Biochemist: How does a nanobody grip a site where aromatic rings sit on loops among charged and polar groups? It has to cover the rings without stranding their neighbours away from water.

The target is a luciferase domain-containing protein from Hymenobacter: MKLAAKGPLQPPPVLSGPGQQTAEIIQSWPAIIAATHWDFYHRTRVDGADFYVGEAELGHIHLNGEVHLAATPALGLPLLKQHLASPLPYGQGPGDWVSFMIRTAADADHATWLFRLNYDRLRGTAVDVLIERLRAVSGKS

The starting nanobody is: QLQLVESGGGLVQAGGSMRLSCAASRNLNYYVPGWHRQAPGKQRELVAKINWDGADYADSVKGRFTISRDNTKNTVYLQMNSLKVEDTAVYYCAAVQPLTYEDYWGQGTQVTVSS

Structure prediction before any mutation:
Amino acid sequence: MKLAAKGPLQPPPVLSGPGQQTAEIIQSWPAIIAATHWDFYHRTRVDGADFYVGEAELGHIHLNGEVHLAATPALGLPLLKQHLASPLPYGQGPGDWVSFMIRTAADADHATWLFRLNYDRLRGTAVDVLIERLRAVSGKS
Amino acid sequence: QLQLVESGGGLVQAGGSMRLSCAASRNLNYYVPGWHRQAPGKQRELVAKINWDGADYADSVKGRFTISRDNTKNTVYLQMNSLKVEDTAVYYCAAVQPLTYEDYWGQGTQVTVSS
């Protein structure tokens, strides 16, 4: 998804729950553009924060804490297999986008890790390196 | 192009019930279908939408309206109970791709609630 395709560029809102911790960390990363995530049915209603690396969407955090991550199948399918993220059926196929719900501070830590993995992919880290990282997390405890 | 056709509108007495249908030209698996309405002189408003994990409703219709879908028929329904004169509007079926924000709209069906 390209920058500004969803509506006017405005600064992201401050999120009221643990997802704000993740949003602040993401915004510290080089080349991140953060913007308002507009509701897809009420295009003037704020529904969260969008994050981009250059013109490519990294993912977004909704006001309710739900994360949607633009992972692509190469990264998303392993995440689903290892139960590190949940399915999102609206992409071009399984694993194209994945979801995760932030309810607690521990969830926010996990969401930050998910965003970092996809950020590194968008910054050029080879997918096989990223898959080794996610398998190391999910292997033993 | 996804095409949407509404049916089931008409005249109904206050307190009555009516079911609207929206037939889609292809399956809706990758879309969030919803119903909107527009009363004369007012802005169009979202009434209900249904995604894979549940349905959301405008406050003005909660408890009275139910959105549902039948994926085998590519059809979305709006069951409207306890109708009020204020529910009088043209009702539009819509389907939105929640990742790309592409949307598709029907032509609308009139619902008139008489006292």

Structural biologist: At the start, the binder meets target Phe40, Tyr41 and Tyr90 largely with nonpolar side chains, while binder Asp103 forms a salt bridge with target Arg43. All structures here are computed, and each outcome comes from comparing predicted interfaces, not from measurement. Numbering is sequential along each chain, with no antibody scheme.

Biochemist: With the start as the incumbent, what does G34A do in CDR1?

Structural biologist: It is predicted to diminish binding sharply. Binder Gly34 makes a backbone hydrogen bond to target Tyr41, and with alanine the nanobody cannot be placed reliably. There may be no room for even a methyl group.

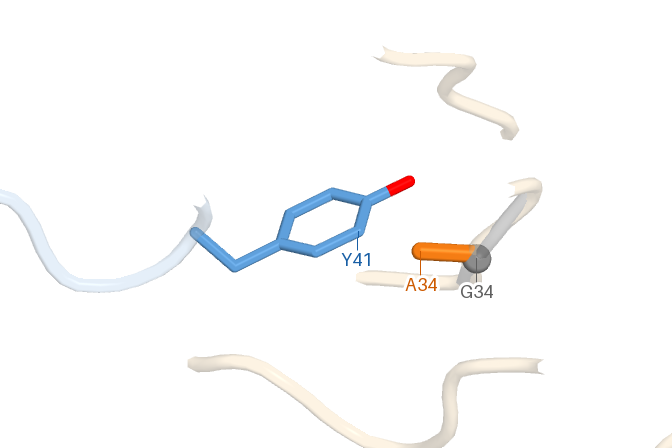
G34A is laid onto the incumbent's pose near target Tyr41, with the old residue gray, the new side chain orange and target residues blue. Dashes in these pictures mark polar contacts in a single prediction; only those that persist from model to model count as bonds in the text.

Biochemist: What about N29I+P98V?

Structural biologist: Predicted binding is greatly reduced. Binder Asn29 only grazes target Pro89 and Tyr90, whereas Pro98 in CDR3 rests against target Phe40 and Tyr90. The candidate has no dependable binding geometry. I suspect the loss of proline, but the pair cannot separate the effects.

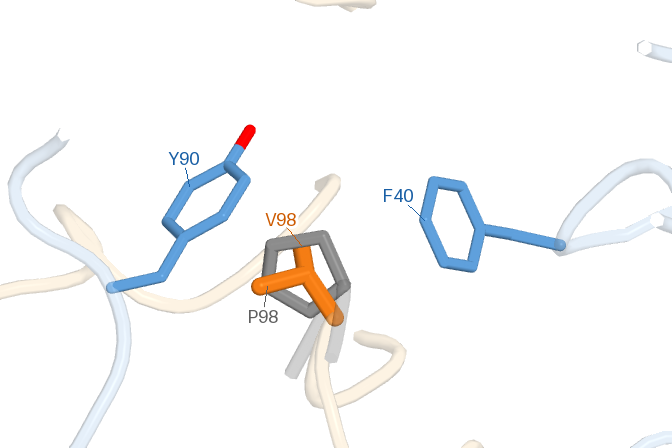
P98V is shown with target Phe40 and Tyr90.

Biochemist: And Y101M, in CDR3?

Structural biologist: That candidate is predicted to bind far more weakly. Binder Tyr101 lies against target Lys6, Trp38, Asp39, Phe40 and Arg43, and hydrogen-bonds to target His37 and the Trp38 backbone. Methionine has neither ring nor hydroxyl, which plausibly explains why no clear complex emerges.

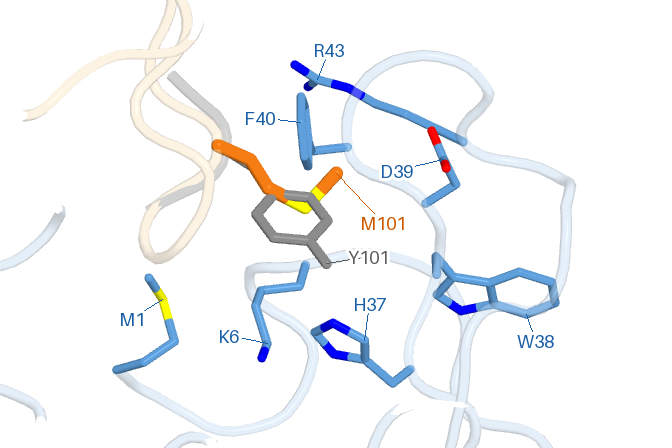
Y101M appears among target residues including Lys6, His37, Trp38, Phe40 and Arg43.

Biochemist: How does V96T fare?

Structural biologist: It is expected to reduce affinity severely. Val96 in CDR3 nestles against target Phe40 and Tyr41; with threonine, the docking becomes uncertain. The shapes are similar, so the likely cost is burying a hydroxyl where a methyl meets the rings.

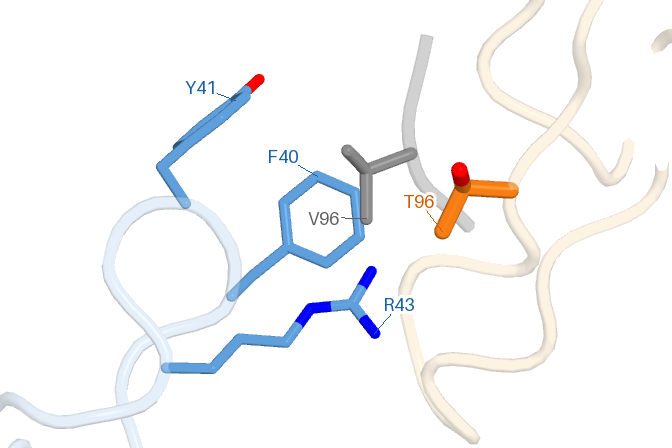
V96T is shown beside target Phe40, Tyr41 and Arg43.

Biochemist: What happens with W52V+L99N?

Structural biologist: Predicted binding falls steeply. Trp52 in CDR2 contacts target Pro89 and Tyr90, and Leu99 in CDR3 contacts target Tyr90 and Trp97. Shrinking one and making the other polar probably strips nonpolar cover from that patch, though the new contacts are unresolved and neither mutation can be blamed alone.

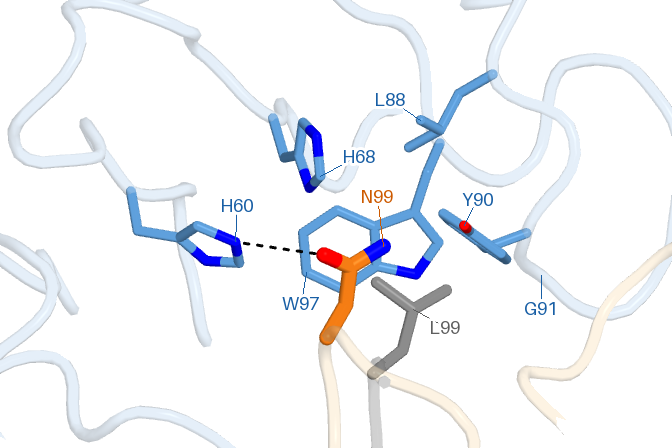
L99N is shown with target residues including Leu88, Tyr90 and Trp97.

Biochemist: And N29Y, in CDR1?

Structural biologist: This is predicted to diminish binding. Binder Asn29 merely brushes target Pro89 and Tyr90, yet tyrosine leaves the nanobody's placement in doubt. Such faint contacts do not explain the result.

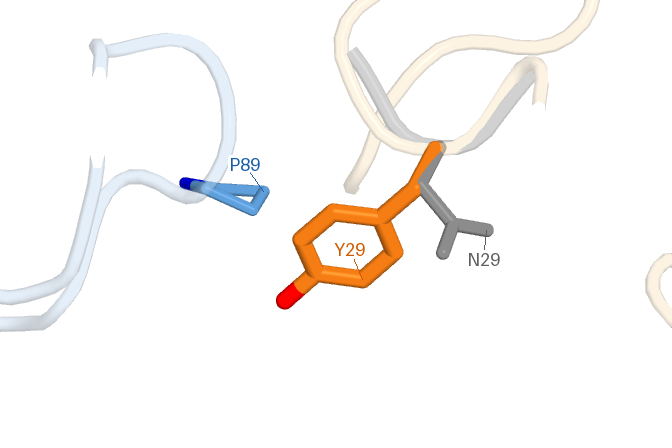
N29Y appears beside target Pro89.

Biochemist: What does Y31A+P98D give?

Structural biologist: A large reduction in predicted binding. Binder Tyr31 has only glancing contact with target Tyr90, while binder Pro98 sits against both that ring and target Phe40. No trustworthy arrangement emerges for the candidate. A carboxylate should suit those rings poorly, but removing the tyrosine could matter too.

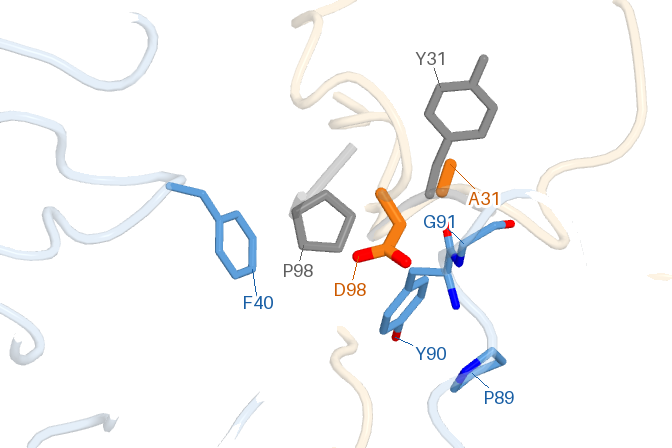
Y31A+P98D is laid onto the incumbent's pose near target Phe40, Pro89, Tyr90 and Gly91.

Biochemist: How about L99I?

Structural biologist: It is predicted to bind more weakly. Isoleucine still reaches target Tyr90 and Trp97, as leucine does, but binder Tyr30 loses its packing against target Tyr90. Branching closer to the backbone may shift the fit around that ring.

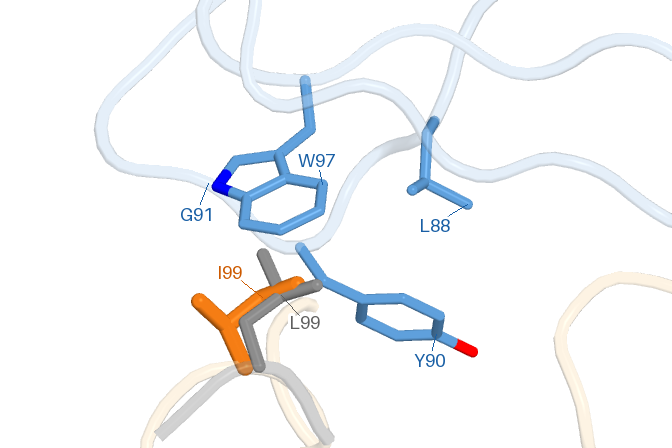
L99I is shown with target Leu88, Tyr90, Gly91 and Trp97.

Biochemist: And Y30V, in CDR1?

Structural biologist: Predicted binding is improved, and this candidate becomes the incumbent. Binder Tyr30 leans on target Tyr90, whereas valine only skims target Pro89, Tyr90 and Gly91. Lighter contact does not itself explain a gain; perhaps the smaller side chain lets neighbouring loops settle more comfortably.

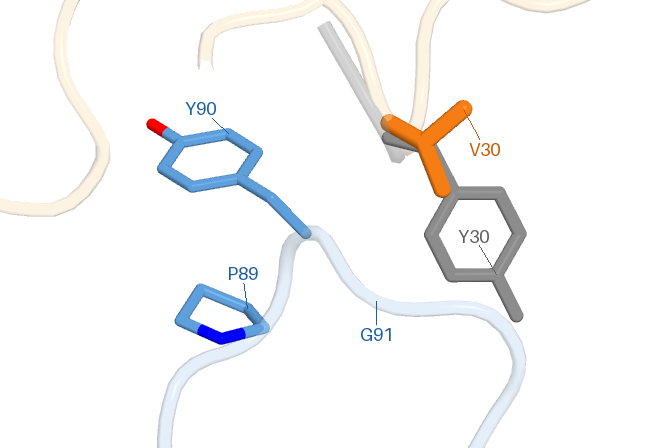
Y30V appears near target Pro89, Tyr90 and Gly91.

Biochemist: On that background, what does V96E do?

Structural biologist: It is predicted to diminish binding drastically. The valine's contacts with target Phe40 and Tyr41 give way to an ill-defined complex. Glutamate is longer and charged, and removing its water beside those rings is probably costly.

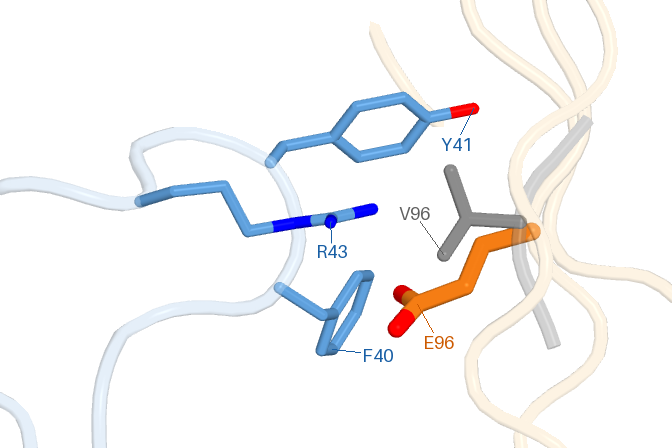
V96E is laid onto the incumbent's pose beside target Phe40, Tyr41 and Arg43.

Biochemist: What about G34Y?

Structural biologist: The candidate is predicted to bind much more weakly. Binder Gly34 offers its backbone to target Tyr41, and tyrosine, like alanine, leaves no convincing docked structure. Both results suggest that this close approach depends on having no side chain.

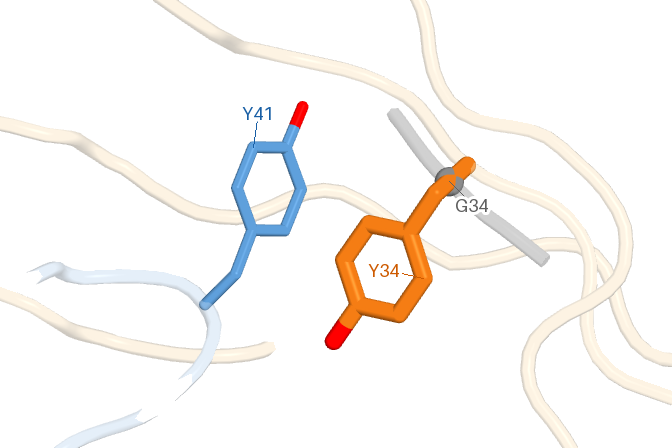
G34Y is shown next to target Tyr41.

Biochemist: And A95V, in CDR3?

Structural biologist: That is expected to enhance affinity, so it joins Y30V in the incumbent. Alanine and valine both make only marginal contact with target Tyr41, leaving the gain unexplained by contacts. Valine favors extended backbones and might steady the base of the loop.

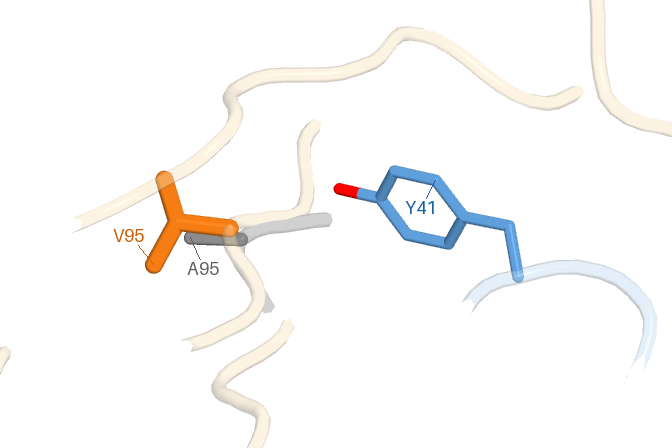
A95V is shown near target Tyr41.

Biochemist: What comes of P98N?

Structural biologist: Predicted binding is strongly reduced. Proline's fit against target Phe40 and Tyr90 is replaced by an uncertain interface, and here the mutation stands alone. Proline supplies a nonpolar ring and a constrained backbone, a combination that asparagine, aspartate and valine all lack, which could account for all three candidates.

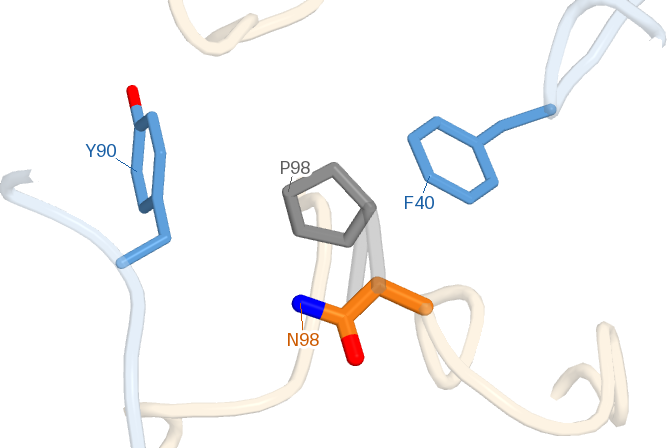
P98N appears with target Phe40 and Tyr90.

Biochemist: How does N51D+Q97N compare?

Structural biologist: The pair is predicted to boost binding, and both are carried forward. Position 51 in CDR2 still just grazes target Phe40 and Tyr90, and the shorter Asn97 in CDR3 keeps the hydrogen bond to the target's Tyr90 backbone. Elsewhere, binder Lys49 gains contact with target Phe40, while binder Trp52 trades target Pro89 for Phe40 and His62. That repacking may underlie the gain, but neither mutation earns separate credit.

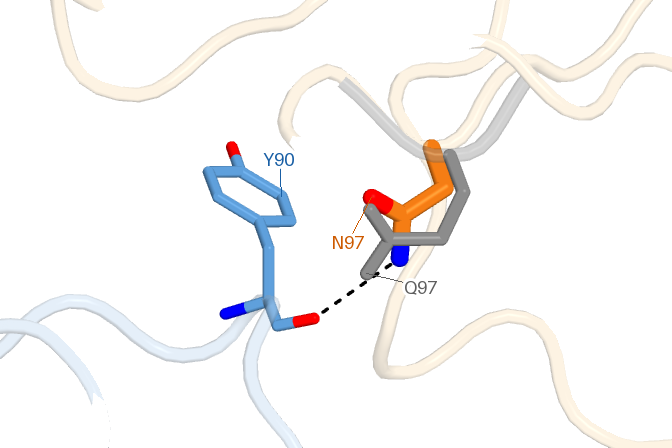
Q97N is shown beside target Tyr90.

Biochemist: And D56S, in CDR2?

Structural biologist: This candidate is predicted to bind more tightly and takes over as the incumbent. Neither aspartate nor serine touches the target consistently, so the contacts offer no explanation. Removing a negative charge might act indirectly.

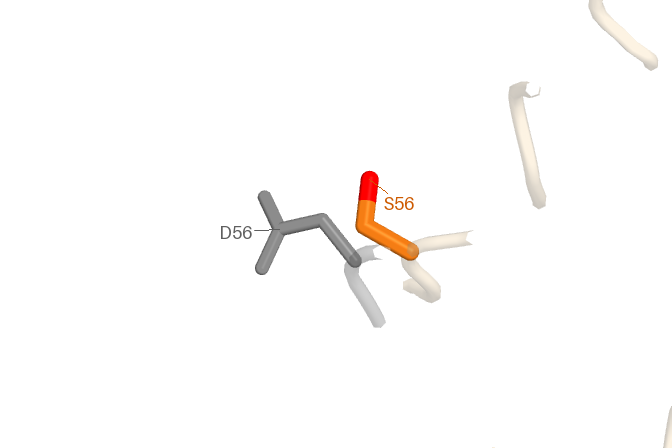
D56S is shown with no target residue close enough to draw.

Biochemist: What about Y31E+L99V?

Structural biologist: Together they are expected to reduce affinity greatly. Binder position 31 loses its light touch on target Tyr90, and position 99 keeps target Trp97 but lets go of Tyr90. Binder Val30, which by now rests on that ring, loses it too, as does binder Val32. Meanwhile binder Trp52 leaves target Phe40 and gains Pro87, Leu88 and Pro89. The enclosure around target Tyr90 appears to loosen, through either mutation or both.

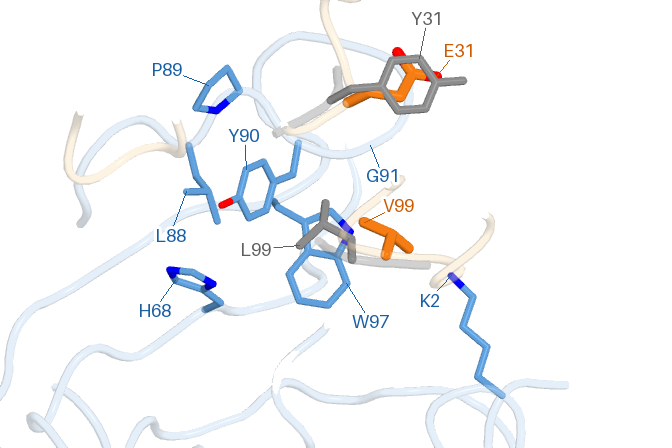
Y31E+L99V appears with target residues including Leu88, Pro89, Tyr90 and Trp97.

Biochemist: And V96I?

Structural biologist: Predicted binding is much reduced. Isoleucine retains the contacts with target Phe40 and Tyr41, but binder Ala94 no longer lies against Tyr41. The added carbon may wedge the surfaces apart. Taken with threonine and glutamate, this suggests that both size and polarity matter here.

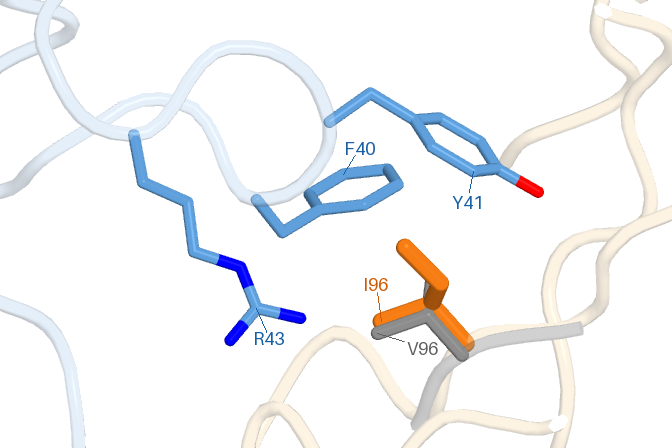
V96I is shown with target Phe40, Tyr41 and Arg43.

Biochemist: Which candidate ranks highest overall?

Structural biologist: The one carrying Y30V+N51D+D56S+A95V+Q97N, which is predicted to bind far more tightly than the start and has a confidently modelled interface.

Its sequence is: QLQLVESGGGLVQAGGSMRLSCAASRNLNVYVPGWHRQAPGKQRELVAKIDWDGASYADSVKGRFTISRDNTKNTVYLQMNSLKVEDTAVYYCAVVNPLTYEDYWGQGTQVTVSS

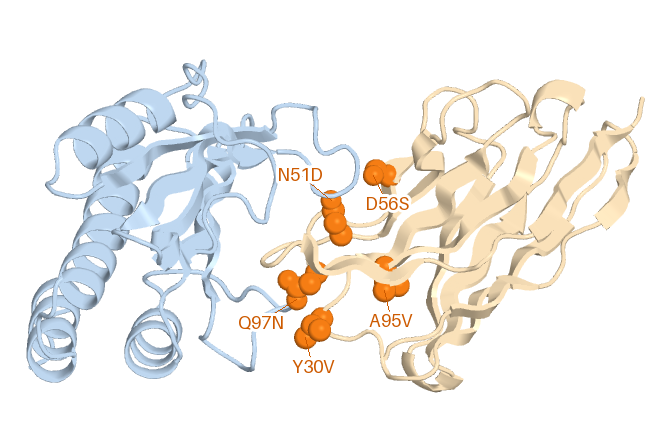
The whole final complex shows the target in pale blue, the binder in pale orange and the side chains that differ from the start as orange spheres.

Biochemist: So what does this target want from a binder?

Structural biologist: The predictions favor a closely fitted, largely nonpolar surface around target Phe40, Tyr41 and Tyr90. On the binder, that means glycine at 34, valine at 96, proline at 98 and leucine at 99, supported by Val32 and the broad ring of Trp52. Polar groups belong where they have partners: binder Tyr101 with target His37 and the Trp38 backbone, binder Asn97 with the target's Tyr90 backbone, and binder Asp103 with target Arg43, although no candidate varies that salt bridge.

Around this core, the predictions favor valine at binder positions 30 and 95, serine at 56, and Asp51 together with Asn97. They disfavor adding a side chain at 34, putting polar or charged groups at 96 or 98, giving up the tyrosine at 101, and placing one at 29. Even isoleucine at 96 or 99 lowers predicted affinity, so a hydrophobic side chain also needs a shape that fits the rings it covers.